The site on this bacterial DUF7669 domain-containing protein posed a mixed chemical problem. Positively charged lysines and arginines lay among hydrophobic side chains and exposed backbone, so an antibody Fv had to accommodate charge, cover nonpolar surface and supply hydrogen bonds within one footprint.

Target sequence: MGAKEEVLAAAKIVIKSRGINEFAVGEVIQYMQKNKTKYKEPTIRSQIVSRCCVNSPKHHDDQYKYFKRIRKNTYKILEF

Starting Fv: VH: QVQLVQSGAEVKKPGASVKVSCKASGYTFTSAEMHWVRQAPGQGLEWMGEIQPKIGFTNYNEKFKSRVTMTRDTSTSTVYMELSSLRSEDTAVYYCARLRVTTGLDLWGQGTTVTVSS VL: DIQMTQSPSSLSASVGDRVTITCRASQGINDFLAWYQQKPGKAPKLLIYSASKLQTGVPSRFSGSGSGTDFTFTISSLQPEDIATYYCQQDFLFPYTFGQGTKLEIK

A model of the two together, with the target as the first chain:
Amino acid sequence: MGAKEEVLAAAKIVIKSRGINEFAVGEVIQYMQKNKTKYKEPTIRSQIVSRCCVNSPKHHDDQYKYFKRIRKNTYKILEF
Amino acid sequence: QVQLVQSGAEVKKPGASVKVSCKASGYTFTSAEMHWVRQAPGQGLEWMGEIQPKIGFTNYNEKFKSRVTMTRDTSTSTVYMELSSLRSEDTAVYYCARLRVTTGLDLWGQGTTVTVSS
Amino acid sequence: DIQMTQSPSSLSASVGDRVTITCRASQGINDFLAWYQQKPGKAPKLLIYSASKLQTGVPSRFSGSGSGTDFTFTISSLQPEDIATYYCQQDFLFPYTFGQGTKLEIK
Repeated sequence: MGAKEEVLAAAKIVIKSRGINEFAVGEVIQYMQKNKTKYKEPTIRSQIVSRCCVNSPKHHDDQYKYFKRIRKNTYKILEF
Repeated sequence: QVQLVQSGAEVKKPGASVKVSCKASGYTFTSAEMHWVRQAPGQGLEWMGEIQPKIGFTNYNEKFKSRVTMTRDTSTSTVYMELSSLRSEDTAVYYCARLRVTTGLDLWGQGTTVTVSS
Repeated sequence: DIQMTQSPSSLSASVGDRVTITCRASQGINDFLAWYQQKPGKAPKLLIYSASKLQTGVPSRFSGSGSGTDFTFTISSLQPEDIATYYCQQDFLFPYTFGQGTKLEIK
């Protein structure tokens, strides 16, 4: 299971109890670190803000449509 | 075939609540977001918020956040939008619309007229 | 909030004319821009998404271009059935916002 799959799963858990589809990058990082992920913070951050984010500033040919930025430092999940 | 069918027109007094339904058919209800957009008489379009029907989680335009609640019933493929503490400026046609990630609001309900008058 | 400003607010044109409507975002939205047609008493209909992509079933006389803040919607040869109000909309950041609309009439 790769970084993008672990990040998506973590994001789903982070929002699970709140009833609102939004999360901050730091919430996912903190959750993954607490659960002893092998991935470093810069890798997790890059997945959320860039490689898995449809409206990221950087274009990626292999972009995954998992997240969308909705406000400063705030993301929603697209794939459930 | 593929359609969104909304509940009928409502007339309300200021301070009341209204709950509008939007029934989806012809596509997998849980595969796309449902958005609500309103249009006051002679005015443009205003985005109110969204619900993801698979999990029932929402995002609201801050303008409406304290007064709007969106819910869904997957067994009937229906989304609901409830607006409370109605004011005369809430008089509008309320639309549900489907958003698929890459295609904009590509399917719209017929609209529900809500009239708020004293 | 991202403000979307359409120009013109209204216009009249003859059948066969090329019609151009512009939309400007108050900040960059990449290509997260859609165009809708609304006829009186009807729901809006999606014509163009992602700034330039034609929705299925929409006639090819409709087109869109632009990126960043400046966007253009074009009807290459106006038809009688194109009488409507046209709206641009950004779906880049919340709240999603619409232009004020452009009312198109036939001379």

All structures here were modeled, and every effect on binding is a prediction rather than a measurement. Antibody residues carry the prefix H: (heavy chain) or L: (light chain), target residues carry none, and numbering is sequential along each chain.

At the start, H:E33 and H:E50 formed salt bridges with K76, while CDR-H2 covered F80 and the stretch from I15 to N21. CDR-H3 touched K65 and L78, and the light chain met V54, N55 and the strand from K68 to I70.

## Mutant 1: L:L93→D

L:L93→D made predicted affinity far lower than that of the starting design, the initial running best. The CDR-L3 leucine had rested against R69 and I70, and with aspartate the complex could not be modeled confidently. An acid near arginine can look attractive, but this short, charged group was probably a poor cover for nonpolar surface.

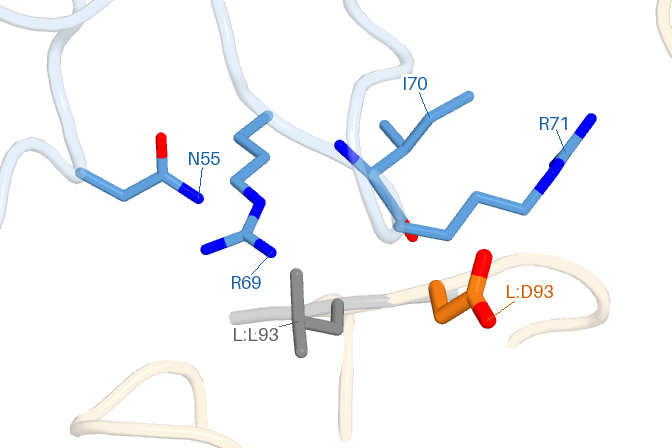
L:L93→D near N55, R69, I70 and R71, with the old side chain gray, the new one orange and target residues blue. In every panel, a dashed line is a polar contact in that particular model; the discussion ignores those that don't recur across predictions.

## Mutant 2: L:L93→N

With L:L93→N, computed binding went down sharply. No reliable arrangement emerged to replace the leucine's contacts with R69 and I70. Asparagine is neutral, so aspartate's charge was unlikely to be the whole problem; both put a polar group close to the backbone.

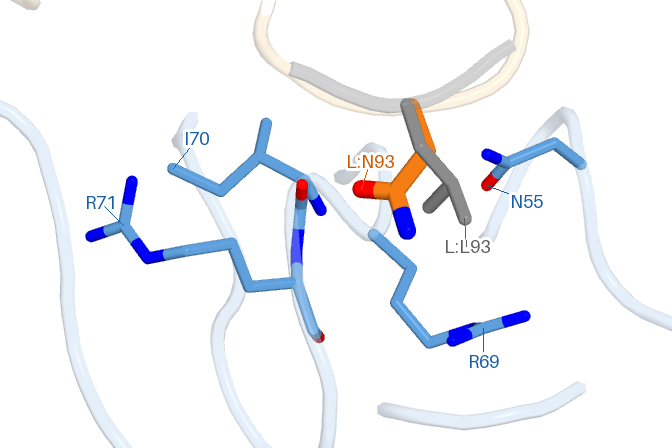
L:L93→N, overlaid on the earlier design's pose, near N55, R69, I70 and R71.

## Mutant 3: H:E50→Q

H:E50→Q was expected to give a much weaker binder. This CDR-H2 glutamate had lain against K76 and formed a salt bridge with it, whereas the mutant's placement was uncertain. Glutamine keeps nearly the same shape, which points to the negative charge as the important feature.

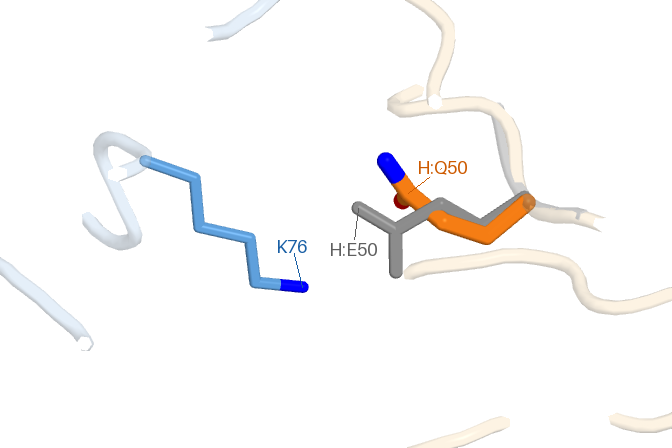
H:E50→Q, superimposed on the earlier design's pose, beside K76.

## Mutant 4: H:I55→E

Predicted affinity was lower for H:I55→E in CDR-H2. Glutamate still touched F80, as isoleucine had, but the neighboring contacts shifted. H:Q52 gained hydrogen bonds to N21 and the I77 backbone, and H:F57 reached F80. Meanwhile, H:K54 stopped lying against F80, and H:T58 lost its backbone hydrogen bonds to G19 and N21. The gains apparently did not repay those losses and the cost of a charge beside an aromatic ring.

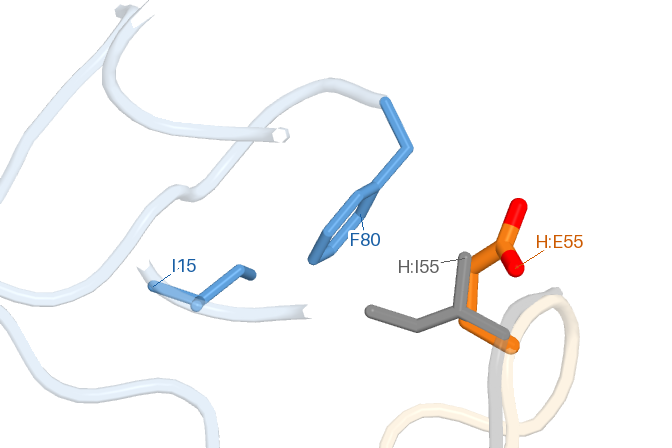
H:I55→E with I15 and F80.

## Mutant 5: L:F92→S

L:F92→S left computed binding about the same. In CDR-L3, phenylalanine had leaned on N55 and hydrogen-bonded to it through its own backbone. Serine only grazed N55, K68, R69 and I70, and H:N59 no longer nestled against N21. The ring seemed dispensable, but the running best was retained.

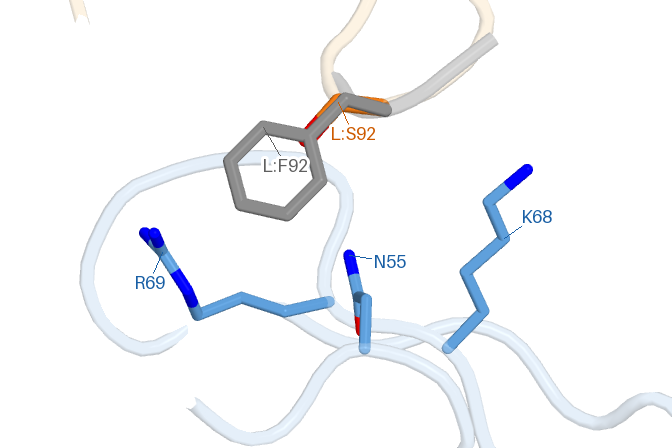
L:F92→S among N55, K68 and R69.

## Mutant 6: L:L93→Q

Predicted affinity was essentially unchanged by L:L93→Q. Glutamine kept the leucine's contact with I70 and met R69 with a hydrogen bond instead, while H:N59 lost its close fit against N21. One methylene longer than asparagine, it could plausibly cover I70 while holding its amide farther out. The substitution was not carried forward.

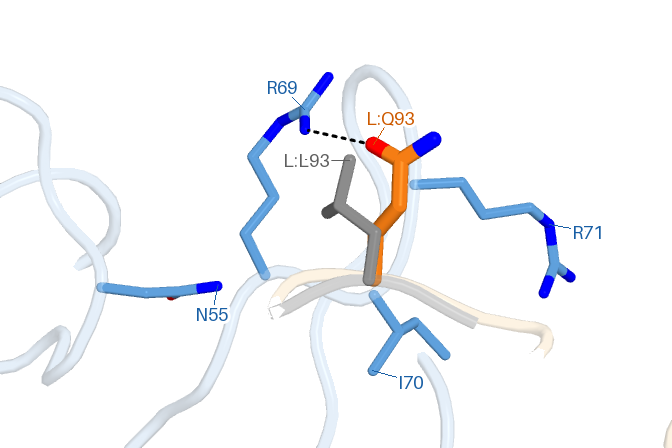
L:L93→Q alongside N55, R69, I70 and R71.

## Mutant 7: H:E33→D

Computed binding fell steeply with H:E33→D. The CDR-H1 glutamate had formed a salt bridge with K76, and the aspartate mutant yielded no trustworthy model of the complex. The charge was preserved, so the shorter reach was the likely fault.

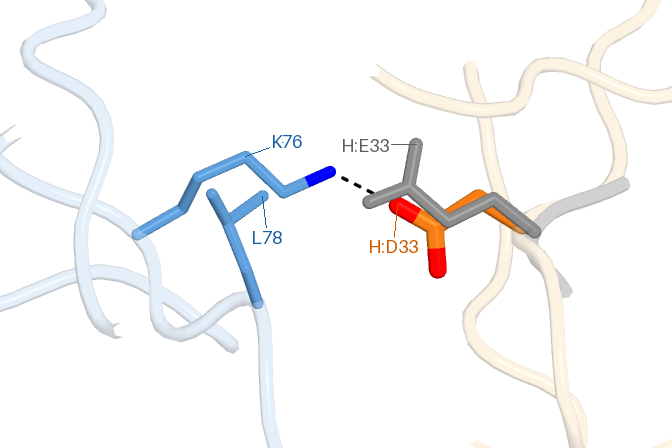
H:E33→D near K76 and L78.

## Mutant 8: H:Q52→N

The H:Q52→N mutant was expected to be a stronger binder and became the running best. Both amides sat against F80 from CDR-H2. The shorter, less flexible asparagine may have fitted more easily, although the contacts did not explain the gain.

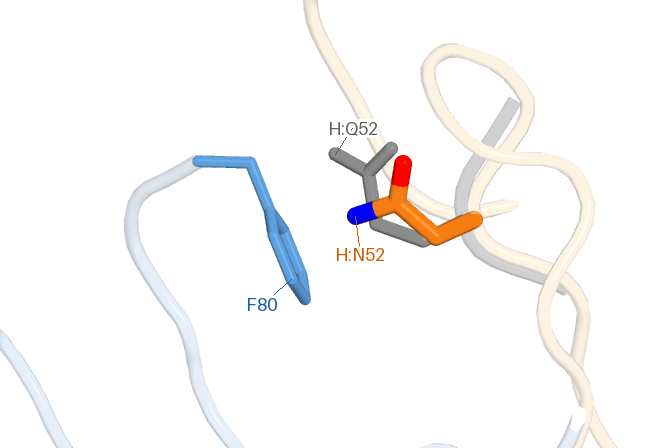
H:Q52→N next to F80.

## Mutant 9: H:N52→D

H:N52→D sent computed binding far below that of the new running best. Asparagine had contacted F80, but aspartate left the binding geometry unresolved. As the two are almost the same size, a negative charge probably did not suit this spot, even on a lysine-rich target.

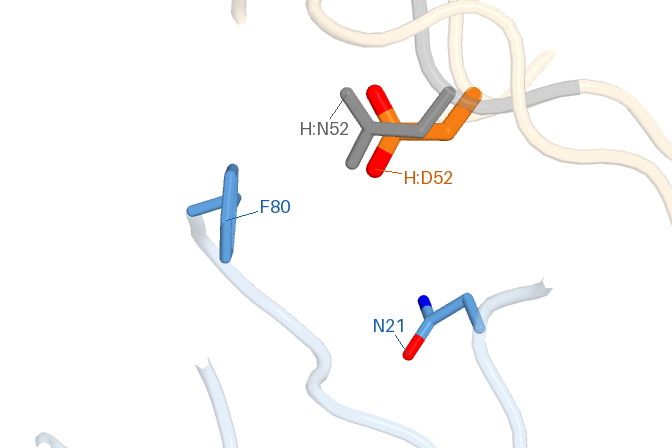
H:N52→D with N21 and F80.

## Mutant 10: L:F92→L

For L:F92→L, predicted affinity was much lower. Phenylalanine's side-chain contact and backbone hydrogen bond with N55 gave way to a complex that could not be placed with confidence. Serine had been tolerated, so losing the ring could not alone account for this. Leucine's branched shape may have fitted badly, but the cause remained unclear.

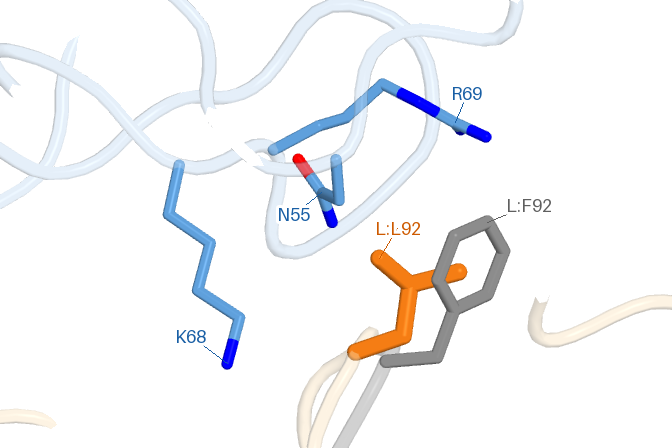
L:F92→L, laid over the earlier design's pose, near N55, K68 and R69.

## Mutant 11: H:F57→W

H:F57→W was expected to make a weaker binder. This CDR-H2 phenylalanine had covered I15, K16, G19, I20 and N21. Tryptophan kept I15, K16 and G19 and reached F80, but gave up I20 and N21. The backbone hydrogen bond between H:T58 and G19 also disappeared, suggesting that the larger ring displaced the loop.

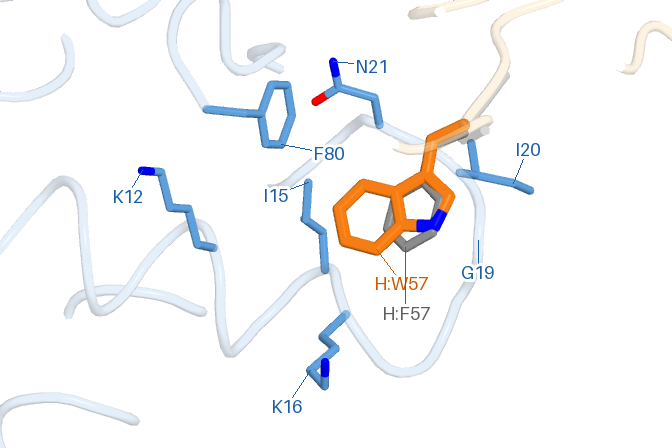
H:F57→W amid K12, I15, K16, G19, I20, N21 and F80.

## Mutant 12: H:F57→Y

Computed binding went down with H:F57→Y. Tyrosine preserved all the phenylalanine's contacts and added a hydrogen bond to the K16 backbone, yet H:T58 again lost its bond to G19. Both enlarged rings thus seemed to cost a neighboring backbone interaction, a reason to look beyond the substituted residue when judging a new hydrogen bond.

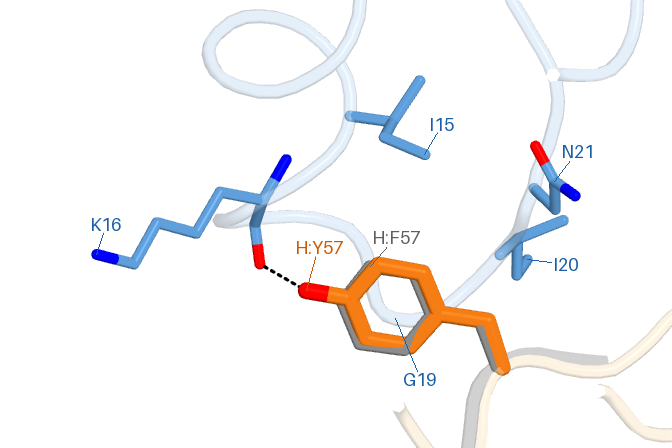
H:F57→Y with I15, K16, G19, I20 and N21.

## Mutant 13: H:T58→V

Predicted affinity was higher with H:T58→V, which joined H:Q52→N in the running best. Valine made the same backbone-to-backbone hydrogen bonds from CDR-H2 to G19 and N21 as threonine had. Swapping a hydroxyl for a methyl keeps the branched shape that favors an extended backbone, but the contacts offered no reason for the improvement.

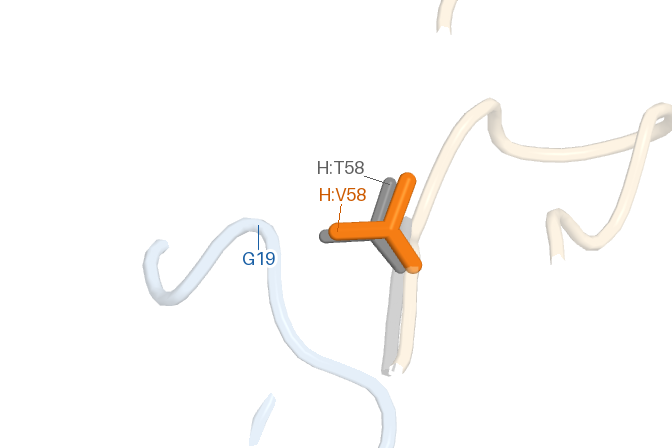
H:T58→V beside G19.

## Mutant 14: L:L93→A

The L:L93→A mutant was expected to be a weaker binder. Where leucine had rested on R69 and I70, alanine merely brushed I70. Being nonpolar was evidently not enough without length, though the predicted loss was milder than with the short polar residues.

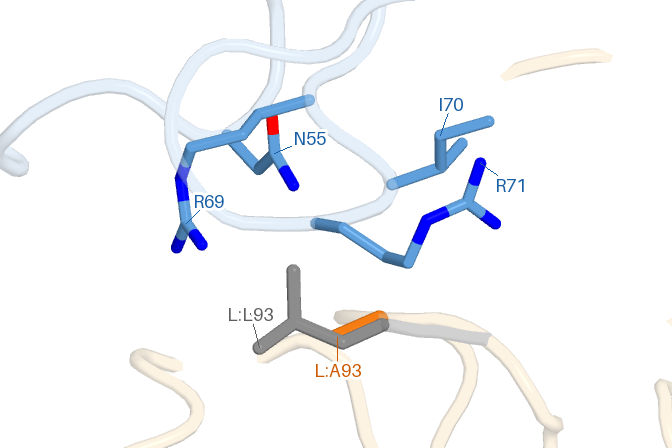
L:L93→A near N55, R69, I70 and R71.

## Mutant 15: L:F32→Y

L:F32→Y made no clear difference to computed binding and was not kept. The CDR-L1 ring stayed against N55 and K68, and tyrosine added hydrogen bonds to the backbone of V54 and N55. Such bonds replace ones made with water, which may be why they brought no net benefit.

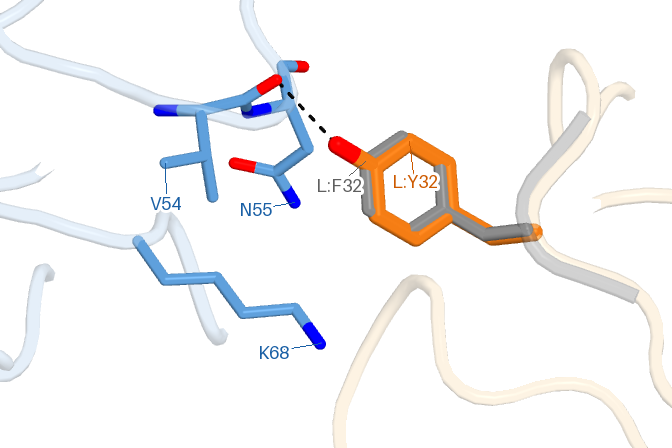
L:F32→Y with V54, N55 and K68.

## Mutant 16: L:N30→R

Computed binding went up with L:N30→R, and the running best took on this substitution. The CDR-L1 asparagine had only skimmed N55 and S56, whereas arginine hydrogen-bonded to the S56 backbone. Its length probably let it reach a carbonyl that the shorter residue could not, despite the target's many positive charges.

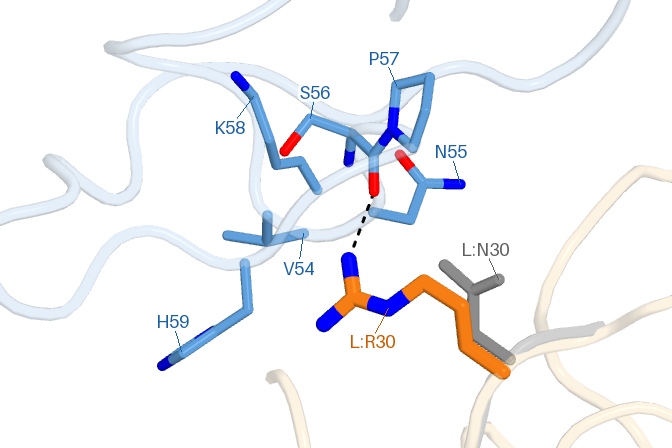
L:N30→R beside the target segment V54, N55, S56, P57, K58 and H59.

## Mutant 17: H:E33→L

H:E33→L lowered predicted affinity greatly. The salt bridge was gone, and leucine made only glancing contact with K76. H:E50 also lost its snug fit against K76 and H:N52 its contact with F80, although H:N59 settled against N21. Together with the aspartate result, this suggested that the position needed both charge and reach.

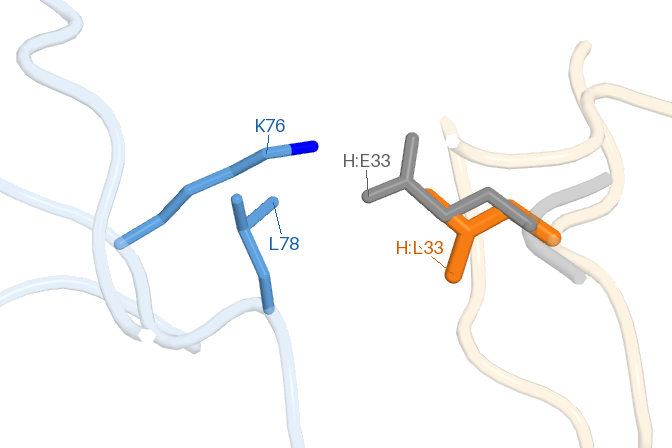
H:E33→L with K76 and L78.

## Mutant 18: L:L93→Q

Made in the current running best, L:L93→Q gave lower predicted affinity, so leucine stayed. Glutamine again touched I70 and traded leucine's nonpolar contact with R69 for a hydrogen bond. Those contacts did not reveal why a previously neutral substitution now carried a cost, but tolerance in one background did not guarantee it in another.

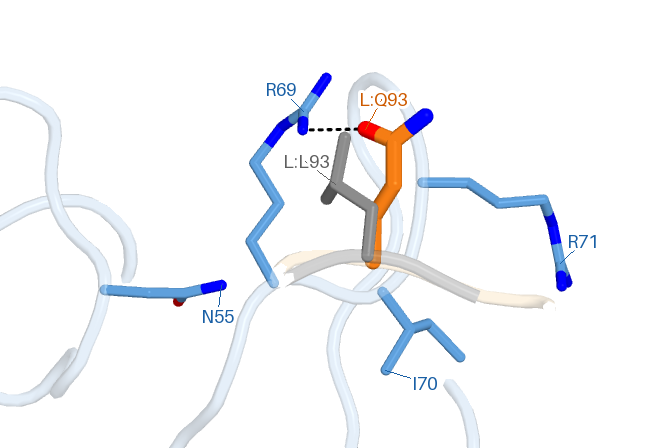
L:L93→Q in the later background, near N55, R69, I70 and R71.

## What the predictions favored

The best design overall carried H:Q52→N/H:T58→V/L:N30→R. It was expected to be a much stronger binder than the start, and its interface was modeled with confidence.

Final Fv: VH: QVQLVQSGAEVKKPGASVKVSCKASGYTFTSAEMHWVRQAPGQGLEWMGEINPKIGFVNYNEKFKSRVTMTRDTSTSTVYMELSSLRSEDTAVYYCARLRVTTGLDLWGQGTTVTVSS VL: DIQMTQSPSSLSASVGDRVTITCRASQGIRDFLAWYQQKPGKAPKLLIYSASKLQTGVPSRFSGSGSGTDFTFTISSLQPEDIATYYCQQDFLFPYTFGQGTKLEIK

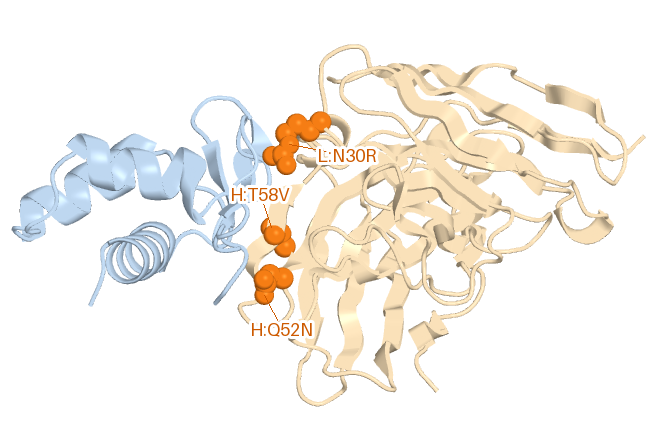
The final complex, with the target pale blue, the antibody pale orange and side chains that differ from the start as orange spheres.

On the heavy chain, the predictions favored glutamate at both H:33 and H:50 to pair with K76. Beside F80, they preferred a short neutral amide at H:52 and hydrophobic isoleucine at H:55. Phenylalanine at H:57 suited the patch from I15 to N21, with valine at H:58 bonding through its backbone to G19 and N21.

On the light chain, they favored arginine at L:30 to reach the S56 backbone and leucine at L:93 against R69 and I70. L:32 accepted phenylalanine or tyrosine, and L:92 phenylalanine or serine. H:K54, H:N59, H:V101, L:D91, L:F94 and L:Y96 also contributed contacts but were never varied.

The predictions argued against shortening or neutralizing the acid at H:33, neutralizing the one at H:50, adding acids beside F80, enlarging the ring at H:57, and placing leucine at L:92 or short side chains at L:93. This positively charged target rewarded negative charge only where it could pair precisely, and extra hydrogen bonds did not reliably raise predicted affinity.